# Shaping a nanobody against a DUF7674 protein

The target is a DUF7674 domain-containing protein from Gammaproteobacteria.

Target sequence: MCESRDKFCEDVKAKFPQVKEMVEIEYQKRWADYDEKFYSYTWFEALANAINGEMQKSTDPIKYVDLFDFIRYSYLTGTDDIKQTVDVAFVENLFWLISADKARPYWSVLPETLKDLYVKFHRRTPL

The site spans helices and loops. It mixes aromatic and aliphatic target residues, including Trp31, Tyr39, Tyr41, Val88, Trp96 and Phe121, with charged ones such as Arg30, Asp33 and Glu92. The binder is a nanobody that meets this surface mainly through its three variable loops, CDR1, CDR2 and CDR3.

Starting nanobody: EVQLLESGGGEVQPGGSLRLSCAASGFTLEFRRMSWYRQAPGKQREWVSEIKYGGRTKYAESVKGRFTISRDNAKNTLYLQMSSLRAEDTAVYYCAKGAGSWYPGEAPHWGQGTLVTVKP

Structure prediction before any mutation:
Amino acid sequence: MCESRDKFCEDVKAKFPQVKEMVEIEYQKRWADYDEKFYSYTWFEALANAINGEMQKSTDPIKYVDLFDFIRYSYLTGTDDIKQTVDVAFVENLFWLISADKARPYWSVLPETLKDLYVKFHRRTPL
Amino acid sequence: EVQLLESGGGEVQPGGSLRLSCAASGFTLEFRRMSWYRQAPGKQREWVSEIKYGGRTKYAESVKGRFTISRDNAKNTLYLQMSSLRAEDTAVYYCAKGAGSWYPGEAPHWGQGTLVTVKP
């Protein structure tokens, strides 16, 4: 169980080293300029953008199934700030600028909990 | 539905000031990345400023020191305070949700825009 957003971020990095490396590149290039302090909330925004980049490249989503399941678990068991981070920083930003064709493989493996959050906010699927 | 409505544009002399507002509905501004963009006649739309989680802000070099982005979470309203305005600041200004400095001309959600004209 994650007690804070910072702990949640560290848990994801520890469990998914390839994801950590991918998101760190995204975070440093685009999110860390002029920022003197690390923000775990912004790391999850960067995670969404990194996954969107993988969709754009047509990377097989099987690589991320365990990540998505861990995020689902963290949403269901986490504190309000963790739930908000999953919902707002991560899920709300998924599929940004992604065509239906490239979204479909990722949507098909996304856990129902995360799909429900997406549809609740966007009132549509990304397909 | 996400809706963004800009206001506060108008004509101003060089060196003048304006405050733009963006009323948001369909979501709360708190915790979301919000941006201002602008599009001058004949130019591509460009990113101007953003406000991020924790109230952190970022500005395009062309506006640093002259523009201030802020938000009032109780009013669900984003602001752009513009000072020391120059003719090159003439543009339609857009409020945007979800985009930031890395998406200089694109955002998932746009307002309709408000025109700022700085007279020569």
């Amino acid at each position: 169980m994650c007690e804070s957003r910072d702990k949640f971020c560290e848990d994801v990095k520890a469990k998914f080293p390839q994801v950590k490396e991918m998101v760190e590149i995204e975070y440093q290039k685009r999110w860390a300029d002029y920022d003197e302090k690390f923000y775990s909330y912004t790391w999850f925004e960067a995670l969404a953008n990194a996954i969107n980049g993988e969709m754009q490249k047509s990377t097989d989503p099987i690589k991320y199934v365990d990540l998505f399941d861990f995020i689902r678990y963290s949403y269901l068991t986490g504190t309000d700030d963790i739930k908000q981070t999953v919902d707002v920083a991560f899920v709300e930003n998924l599929f940004w600028l992604i065509s239906a064709d490239k979204a479909r493989p990722y949507w098909s493996v996304l856990p129902e909990t995360l799909k429900d959050l997406y549809v609740k906010f966007h009132r549509r699927t990304p397909l | 539905e996400v809706q963004l409505l800009e206001s506060g544009g108008g004509e101003v002399q060089p060196g003048g000031s304006l405050r733009l507002s963006c009323a948001a509905s369909g979501f709360t501004l708190e915790f979301r990345r919000m941006s201002w963009y602008r599009q001058a006649p004949g130019k591509q739309r460009e990113w101007v400023s953003e406000i991020k989680y924790g109230g952190r802000t970022k500005y395009a070099e062309s506006v640093k020191g002259r523009f201030t982005i802020s938000r009032d979470n109780a009013k669900n309203t984003l602001y752009l305070q513009m000072s020391s305005l120059r003719a090159e600041d003439t543009a339609v200004y857009y409020c945007a949700k979800g985009a930031g400095s890395w998406y200089p001309g694109e955002a998932p959600h746009w307002g309709q825009g408000t025109l700022v004209t700085v007279k020569p």

Every structure and every effect on binding described here is predicted by computer rather than measured. Each trial makes one substitution in the baseline, the best design so far. Residues are numbered sequentially along each chain, not by an antibody scheme, and belong to the nanobody unless marked as the target's.

## 1. Trp102 to Arg

What happens on changing Trp102 to Arg in CDR3? Predicted binding diminishes sharply, and the baseline stands. Tryptophan rests against target Arg30 and Asn49, whereas with arginine the nanobody cannot be placed reliably. Losing the ring and bringing a positive charge near target Arg30 are both plausible causes.

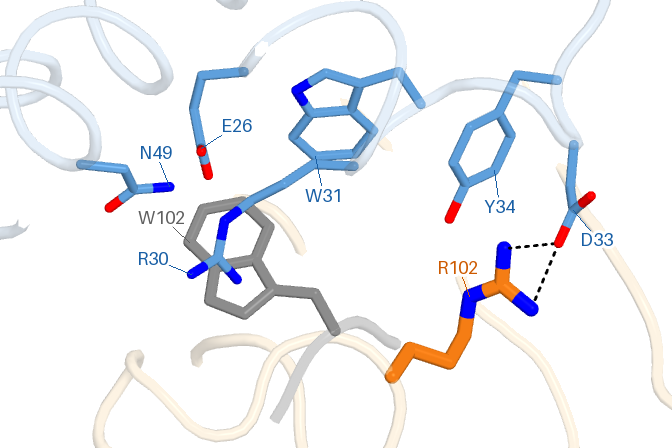
Trp102 to Arg, with the old side chain gray, the new one orange, and target residues including Arg30 and Asn49 blue. The close-ups each come from a single predicted structure, whose polar contacts are dashed; the text follows the consensus of the predictions, so the two can differ.

## 2. Trp102 to Tyr

How does Trp102 to Tyr fare? It is predicted to boost binding and enters the baseline. Tyrosine keeps the contact with target Arg30, though not the one with target Asn49. An aromatic ring probably suits the neighboring positive charge, but the contacts do not explain why the smaller ring is preferred.

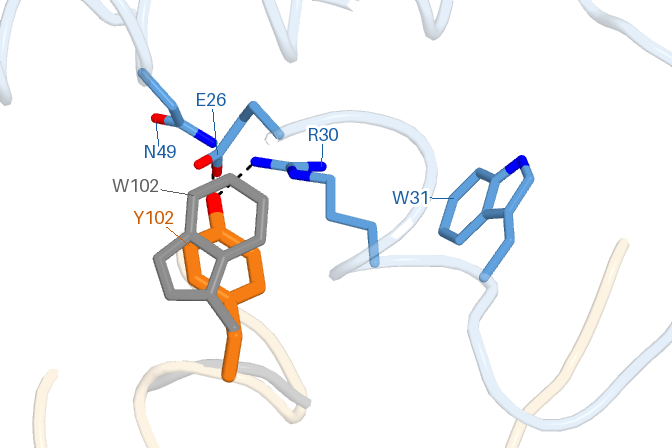
Trp102 to Tyr, beside target Glu26, Arg30, Trp31 and Asn49.

## 3. Arg56 to Tyr

What does Arg56 to Tyr do in CDR2? The design is far less likely to bind, by the model, so arginine stays. Arginine lies against target Tyr39, while tyrosine meets target Glu36 instead. The backbones of Gly100 and Ser101 gain hydrogen bonds to target Asn93 and Arg30, respectively, without making up the loss. A positive side chain may better suit this acidic stretch of the target.

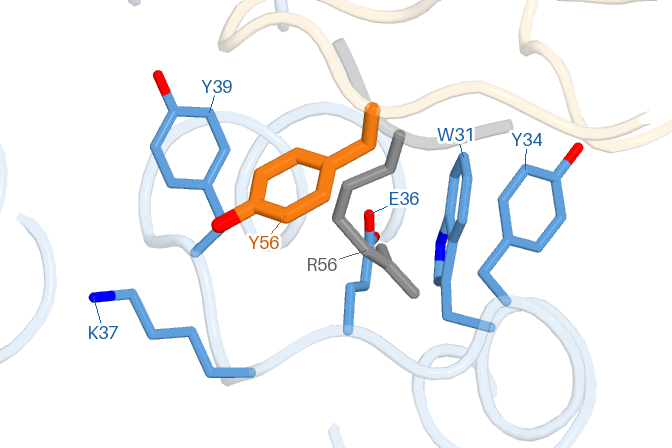
Arg56 to Tyr, with target residues including Glu36 and Tyr39.

## 4. Pro108 to Tyr

What follows from Pro108 to Tyr in CDR3? It is predicted to diminish binding and is dropped. Both residues contact target Trp96, and tyrosine also reaches target His122 and hydrogen-bonds to the backbone of target Glu92. The nanobody shifts, bringing Tyr53 against target Tyr39 and Tyr102 against target Glu26. These gains do not explain the decline; proline's rigidity may support a more favorable loop shape.

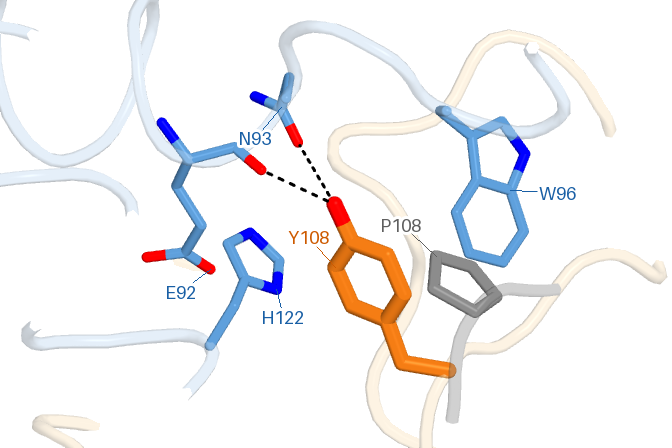
Pro108 to Tyr, near target Glu92, Asn93, Trp96 and His122.

## 5. Phe31 to Pro

How does the design respond to Phe31 to Pro in CDR1? It is more likely to bind, by the model, and becomes the baseline. Phenylalanine touches target Gln84 while its backbone hydrogen-bonds to target Tyr41. Proline gives up that bond but nestles against target Tyr41, Gln84 and Val88, suggesting that its compact ring fits more closely. In CDR2, Lys52 gains a salt bridge to target Glu36, Tyr53 meets target Tyr39, and Lys58 meets target Asp33.

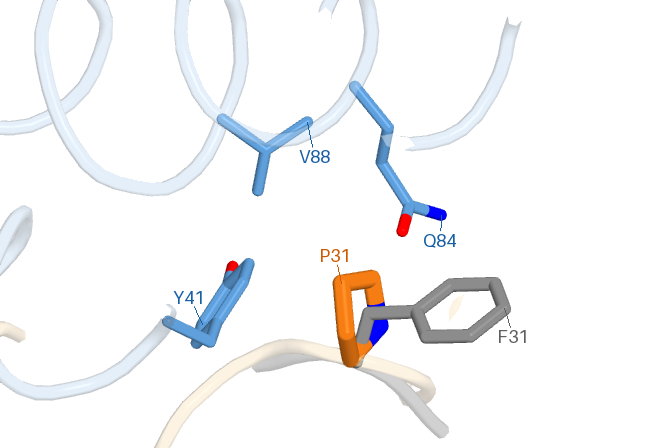
Phe31 to Pro, with target Tyr41, Gln84 and Val88.

## 6. Arg32 to Ala

What is the effect of Arg32 to Ala, also in CDR1? Predicted binding falls steeply, and arginine is retained. It lies along target Val88 and forms a salt bridge with target Glu92; the alanine variant yields no trustworthy arrangement of the complex. A methyl group has neither the reach nor the charge, which likely accounts for the loss.

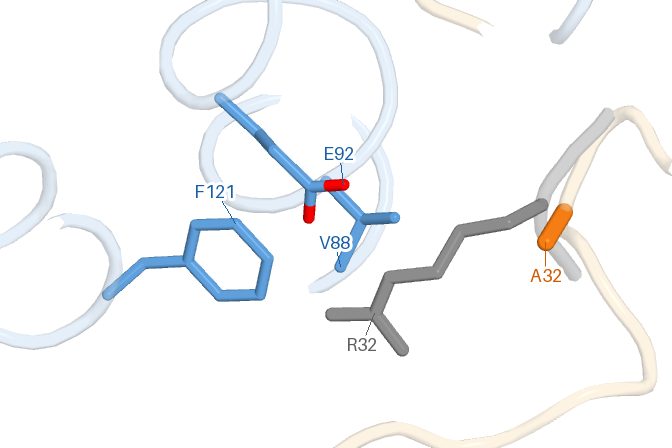
Arg32 to Ala, with target Val88, Glu92 and Phe121.

## 7. Arg33 to Gly

What comes of the neighboring substitution, Arg33 to Gly? Predicted binding is about the same, so the baseline holds. Arginine contacts target Trp31 and pairs with target Glu45, while glycine makes no lasting contact. The nanobody repositions: Lys52 trades salt bridges with target Asp33 and Glu36 for contact with target Trp31, Lys58 meets target Tyr34, and Lys97 presses against target Glu92. This rearrangement may offset the missing side chain.

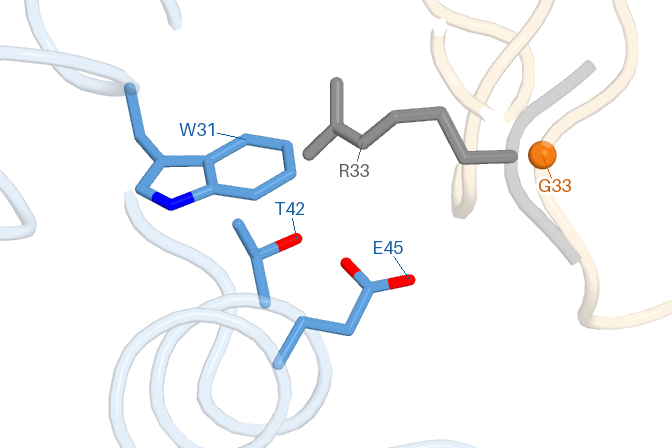
Arg33 to Gly, near target Trp31, Thr42 and Glu45.

## 8. Arg32 to Ser

How does Arg32 to Ser, a small polar replacement, perform? It is predicted to diminish binding greatly and is discarded. Serine keeps neither arginine's salt bridge to target Glu92 nor its contact with target Val88. Pro31 also leaves target Val88, although its backbone gains a hydrogen bond to target Tyr41. Polarity alone appears unable to replace a long, charged side chain.

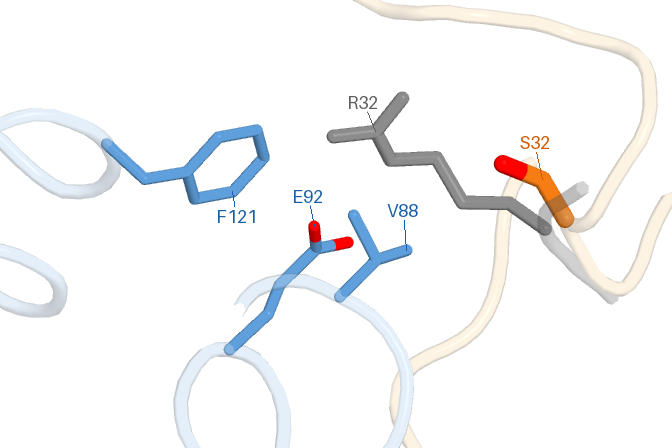
Arg32 to Ser, beside target Val88, Glu92 and Phe121.

## 9. Pro31 to Gln

Where does Pro31 to Gln leave the design? It is much less likely to bind, by the model, and proline stays. Where proline fits against target Tyr41, Gln84 and Val88, glutamine only grazes the first two. A flexible polar chain seems poorly matched to this partly hydrophobic patch.

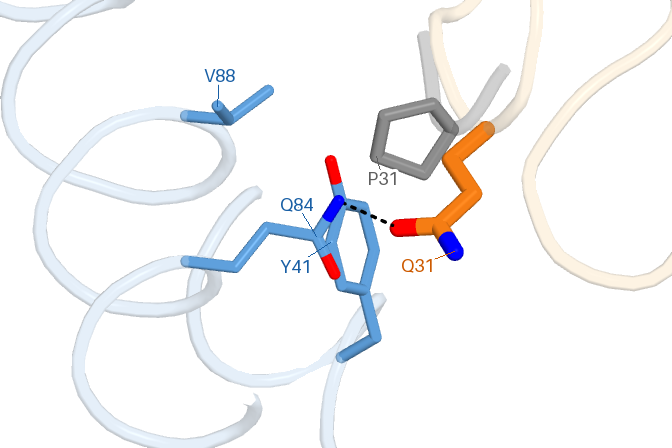
Pro31 to Gln, with target Tyr41, Gln84 and Val88.

## 10. Ala107 to Tyr

What does Ala107 to Tyr do in CDR3? Modelled binding is essentially unchanged, and the baseline keeps alanine. Tyrosine turns a glancing touch on target Trp96 into fuller contact. Other CDR3 residues already engage that tryptophan, which may leave little for another ring to add.

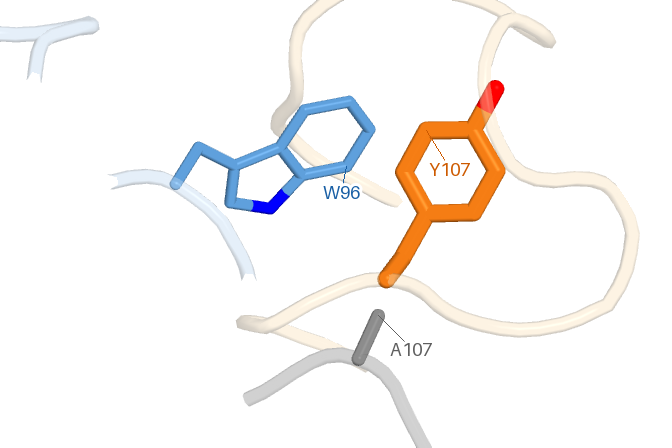
Ala107 to Tyr, beside target Trp96.

## 11. Ala99 to Gly

What results from Ala99 to Gly in CDR3? It is predicted to boost binding and is carried forward. Alanine only brushes target Asn93, and glycine has no persistent contact. Farther along the loop, however, Tyr102 gains contact with target Lys29 and Tyr103 hydrogen-bonds to target Arg30. The benefit is probably indirect, with glycine's backbone freedom letting the tyrosines settle against the target.

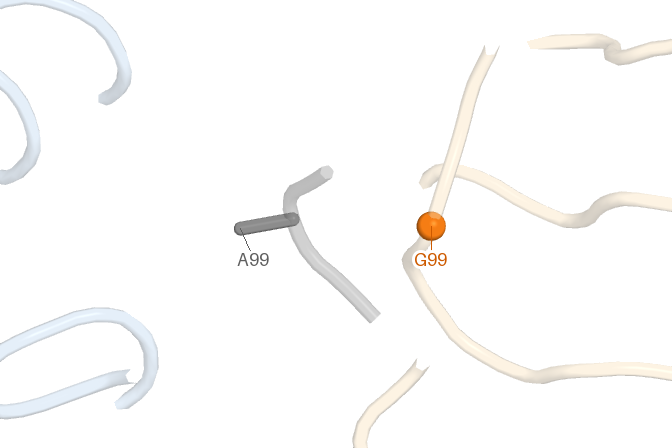
Ala99 to Gly, with the old binder laid onto the new pose and no target residue close enough to draw.

## 12. Lys58 to Arg

How does Lys58 to Arg in CDR2 turn out? The design is about as likely to bind, by the model, so lysine remains. Either side chain rests against target Asp33 and forms a salt bridge with it, suggesting that the two positive groups serve equally well.

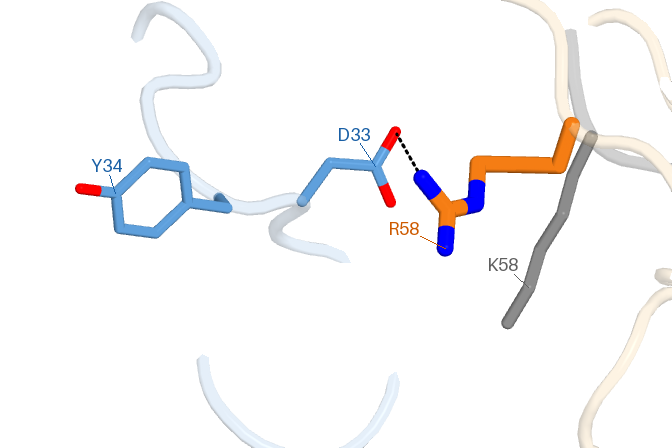
Lys58 to Arg, near target Asp33 and Tyr34.

## 13. Arg32 to Gln

What happens with Arg32 to Gln? Predicted binding diminishes severely, and the baseline is kept. Arginine engages target Val88 and Glu92, but the glutamine variant has no dependable placement. Glutamine retains much of the length and can donate hydrogen bonds, so together with alanine and serine it points to a need for arginine's charge, its full reach, or both.

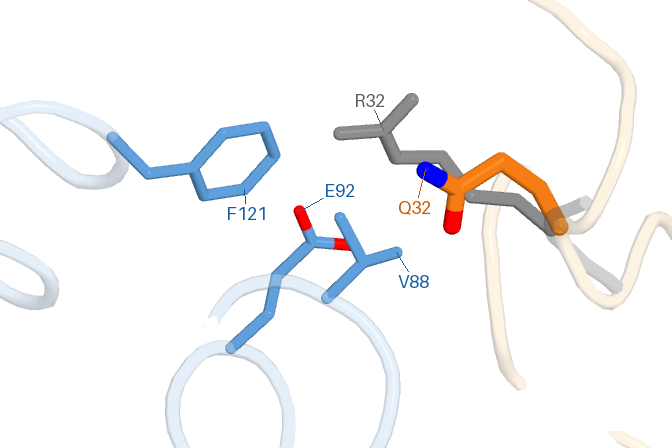
Arg32 to Gln, with target Val88, Glu92 and Phe121.

## 14. Glu50 to Ile

What follows from Glu50 to Ile in CDR2? Computed binding hardly moves, and the substitution is not adopted. Neither residue holds a steady contact with the target, although Arg33 comes to rest against target Glu45. Position 50 seems too peripheral for this exchange of charge for hydrophobicity to matter.

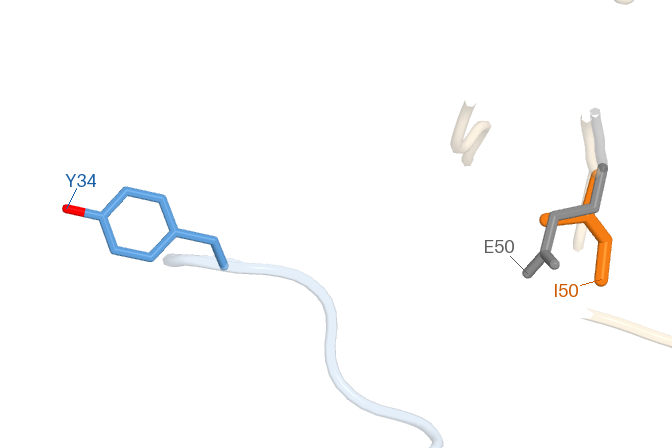
Glu50 to Ile, shown with target Tyr34.

## 15. Pro31 to Met

How does Pro31 to Met compare with the baseline? It is predicted to diminish binding and is set aside. Methionine keeps proline's contacts with target Tyr41 and Gln84 and adds a backbone hydrogen bond to the former, but misses target Val88. Arg33 also ends up near the similarly charged target Arg30. Both the lost contact and the repulsion could contribute.

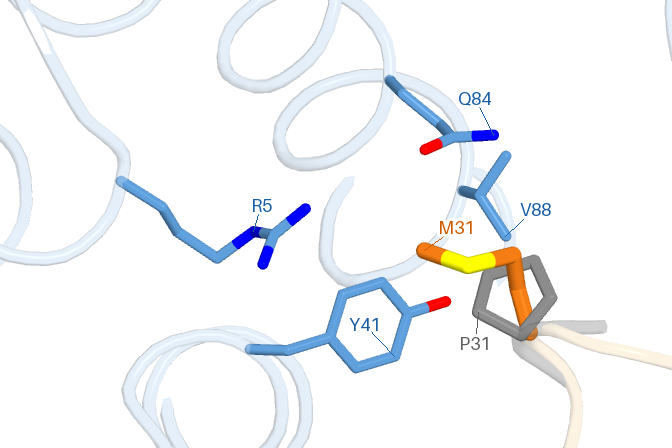
Pro31 to Met, near target Arg5, Tyr41, Gln84 and Val88.

## 16. Lys52 to Leu

What is the effect of Lys52 to Leu in CDR2? Predicted binding stays roughly level, and lysine is kept. Lysine lies against target Trp31, whereas leucine meets target Tyr34, and Tyr102 gains a hydrogen bond to target Lys29. Exchanging one aromatic partner for another looks like an even trade.

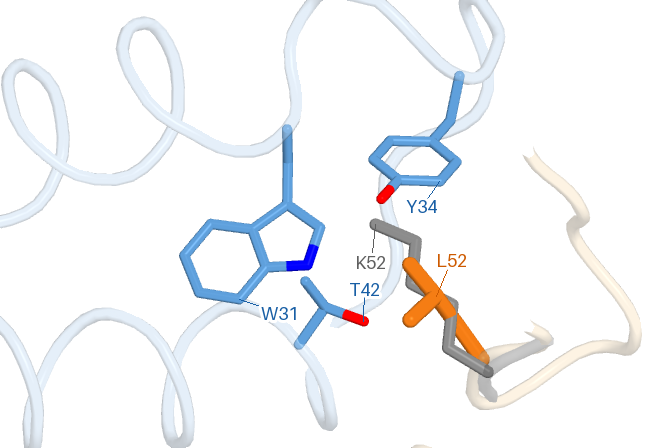
Lys52 to Leu, with target Trp31, Tyr34 and Thr42.

## 17. Tyr103 to Lys

What comes of Tyr103 to Lys in CDR3? The design is less likely to bind, by the model, so tyrosine stays. Lysine preserves the contact with target Trp96 but not the hydrogen bond to target Arg30. Tyr102 also loses target Lys29, while Arg33 gains a salt bridge to target Glu45. The weakened hold on this positive part of the target, perhaps worsened by lysine's own charge, is the likely cost.

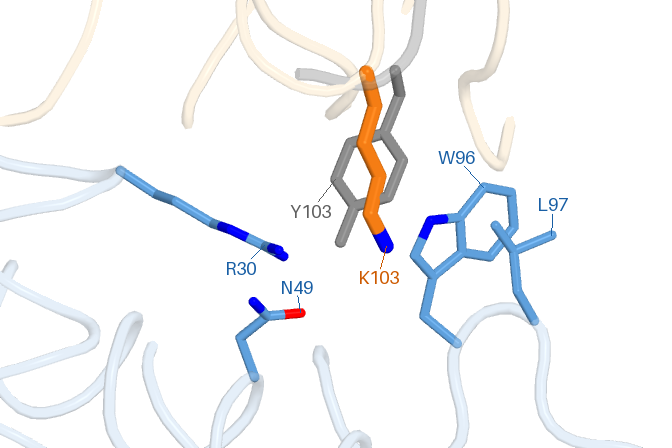
Tyr103 to Lys, beside target Arg30, Asn49, Trp96 and Leu97.

## 18. Pro31 to Leu

How does Pro31 to Leu fare? Predicted binding diminishes, and proline remains. Leucine touches target Gln84 and makes a backbone hydrogen bond to target Tyr41, but lacks proline's close fit against target Tyr41 and Val88. Lys58 also loses its salt bridge to target Asp33. Hydrophobicity alone seems insufficient here, since of the residues tried only proline settles against target Val88.

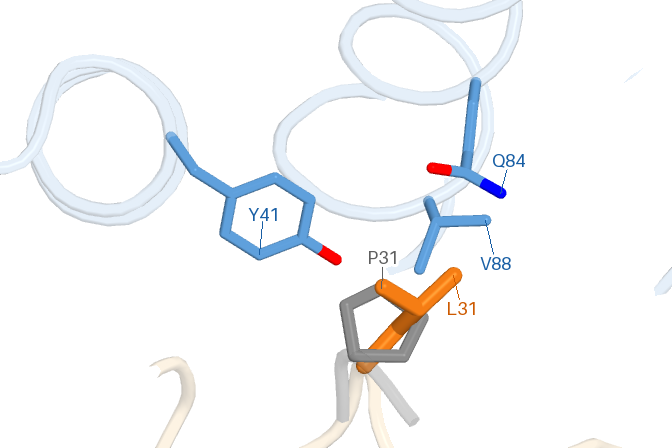
Pro31 to Leu, with target Tyr41, Gln84 and Val88.

## The resulting design and the target's preferences

The best design combines Trp102 to Tyr, Phe31 to Pro and Ala99 to Gly. By the model, it is far more likely to bind than the starting nanobody, though confidence in its interface is moderate.

Final nanobody: EVQLLESGGGEVQPGGSLRLSCAASGFTLEPRRMSWYRQAPGKQREWVSEIKYGGRTKYAESVKGRFTISRDNAKNTLYLQMSSLRAEDTAVYYCAKGGGSYYPGEAPHWGQGTLVTVKP

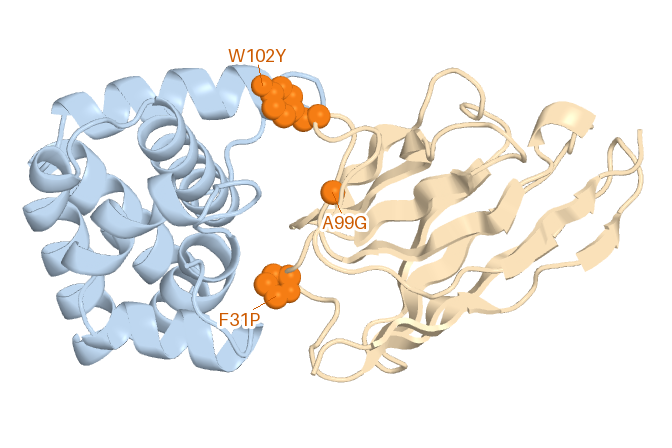
The final complex, with the target pale blue, the binder pale orange, and side chains that differ from the start as orange spheres.

In CDR1, the predictions favor a compact proline at 31 against target Tyr41, Gln84 and Val88, followed by arginine at 32 to pair with target Glu92. In CDR3, they favor glycine at 99, tyrosines at 102 and 103 around target Arg30, and proline at 108 against target Trp96. In CDR2, they favor arginine at 56, which in the final complex contacts target Tyr39 and hydrogen-bonds to target Thr42, and they accept lysine or arginine at 58 opposite target Asp33. Val2, Tyr53, Lys97 and Glu106 also line the interface, but their preferences are untested.

Positions 33, 50, 52 and 107 each tolerate the one substitution tried. The predictions disfavor shorter neutral residues at 32, larger side chains at 31, positive charges at 102 or 103, and tyrosine at 56 or 108, even where such changes bring new contacts.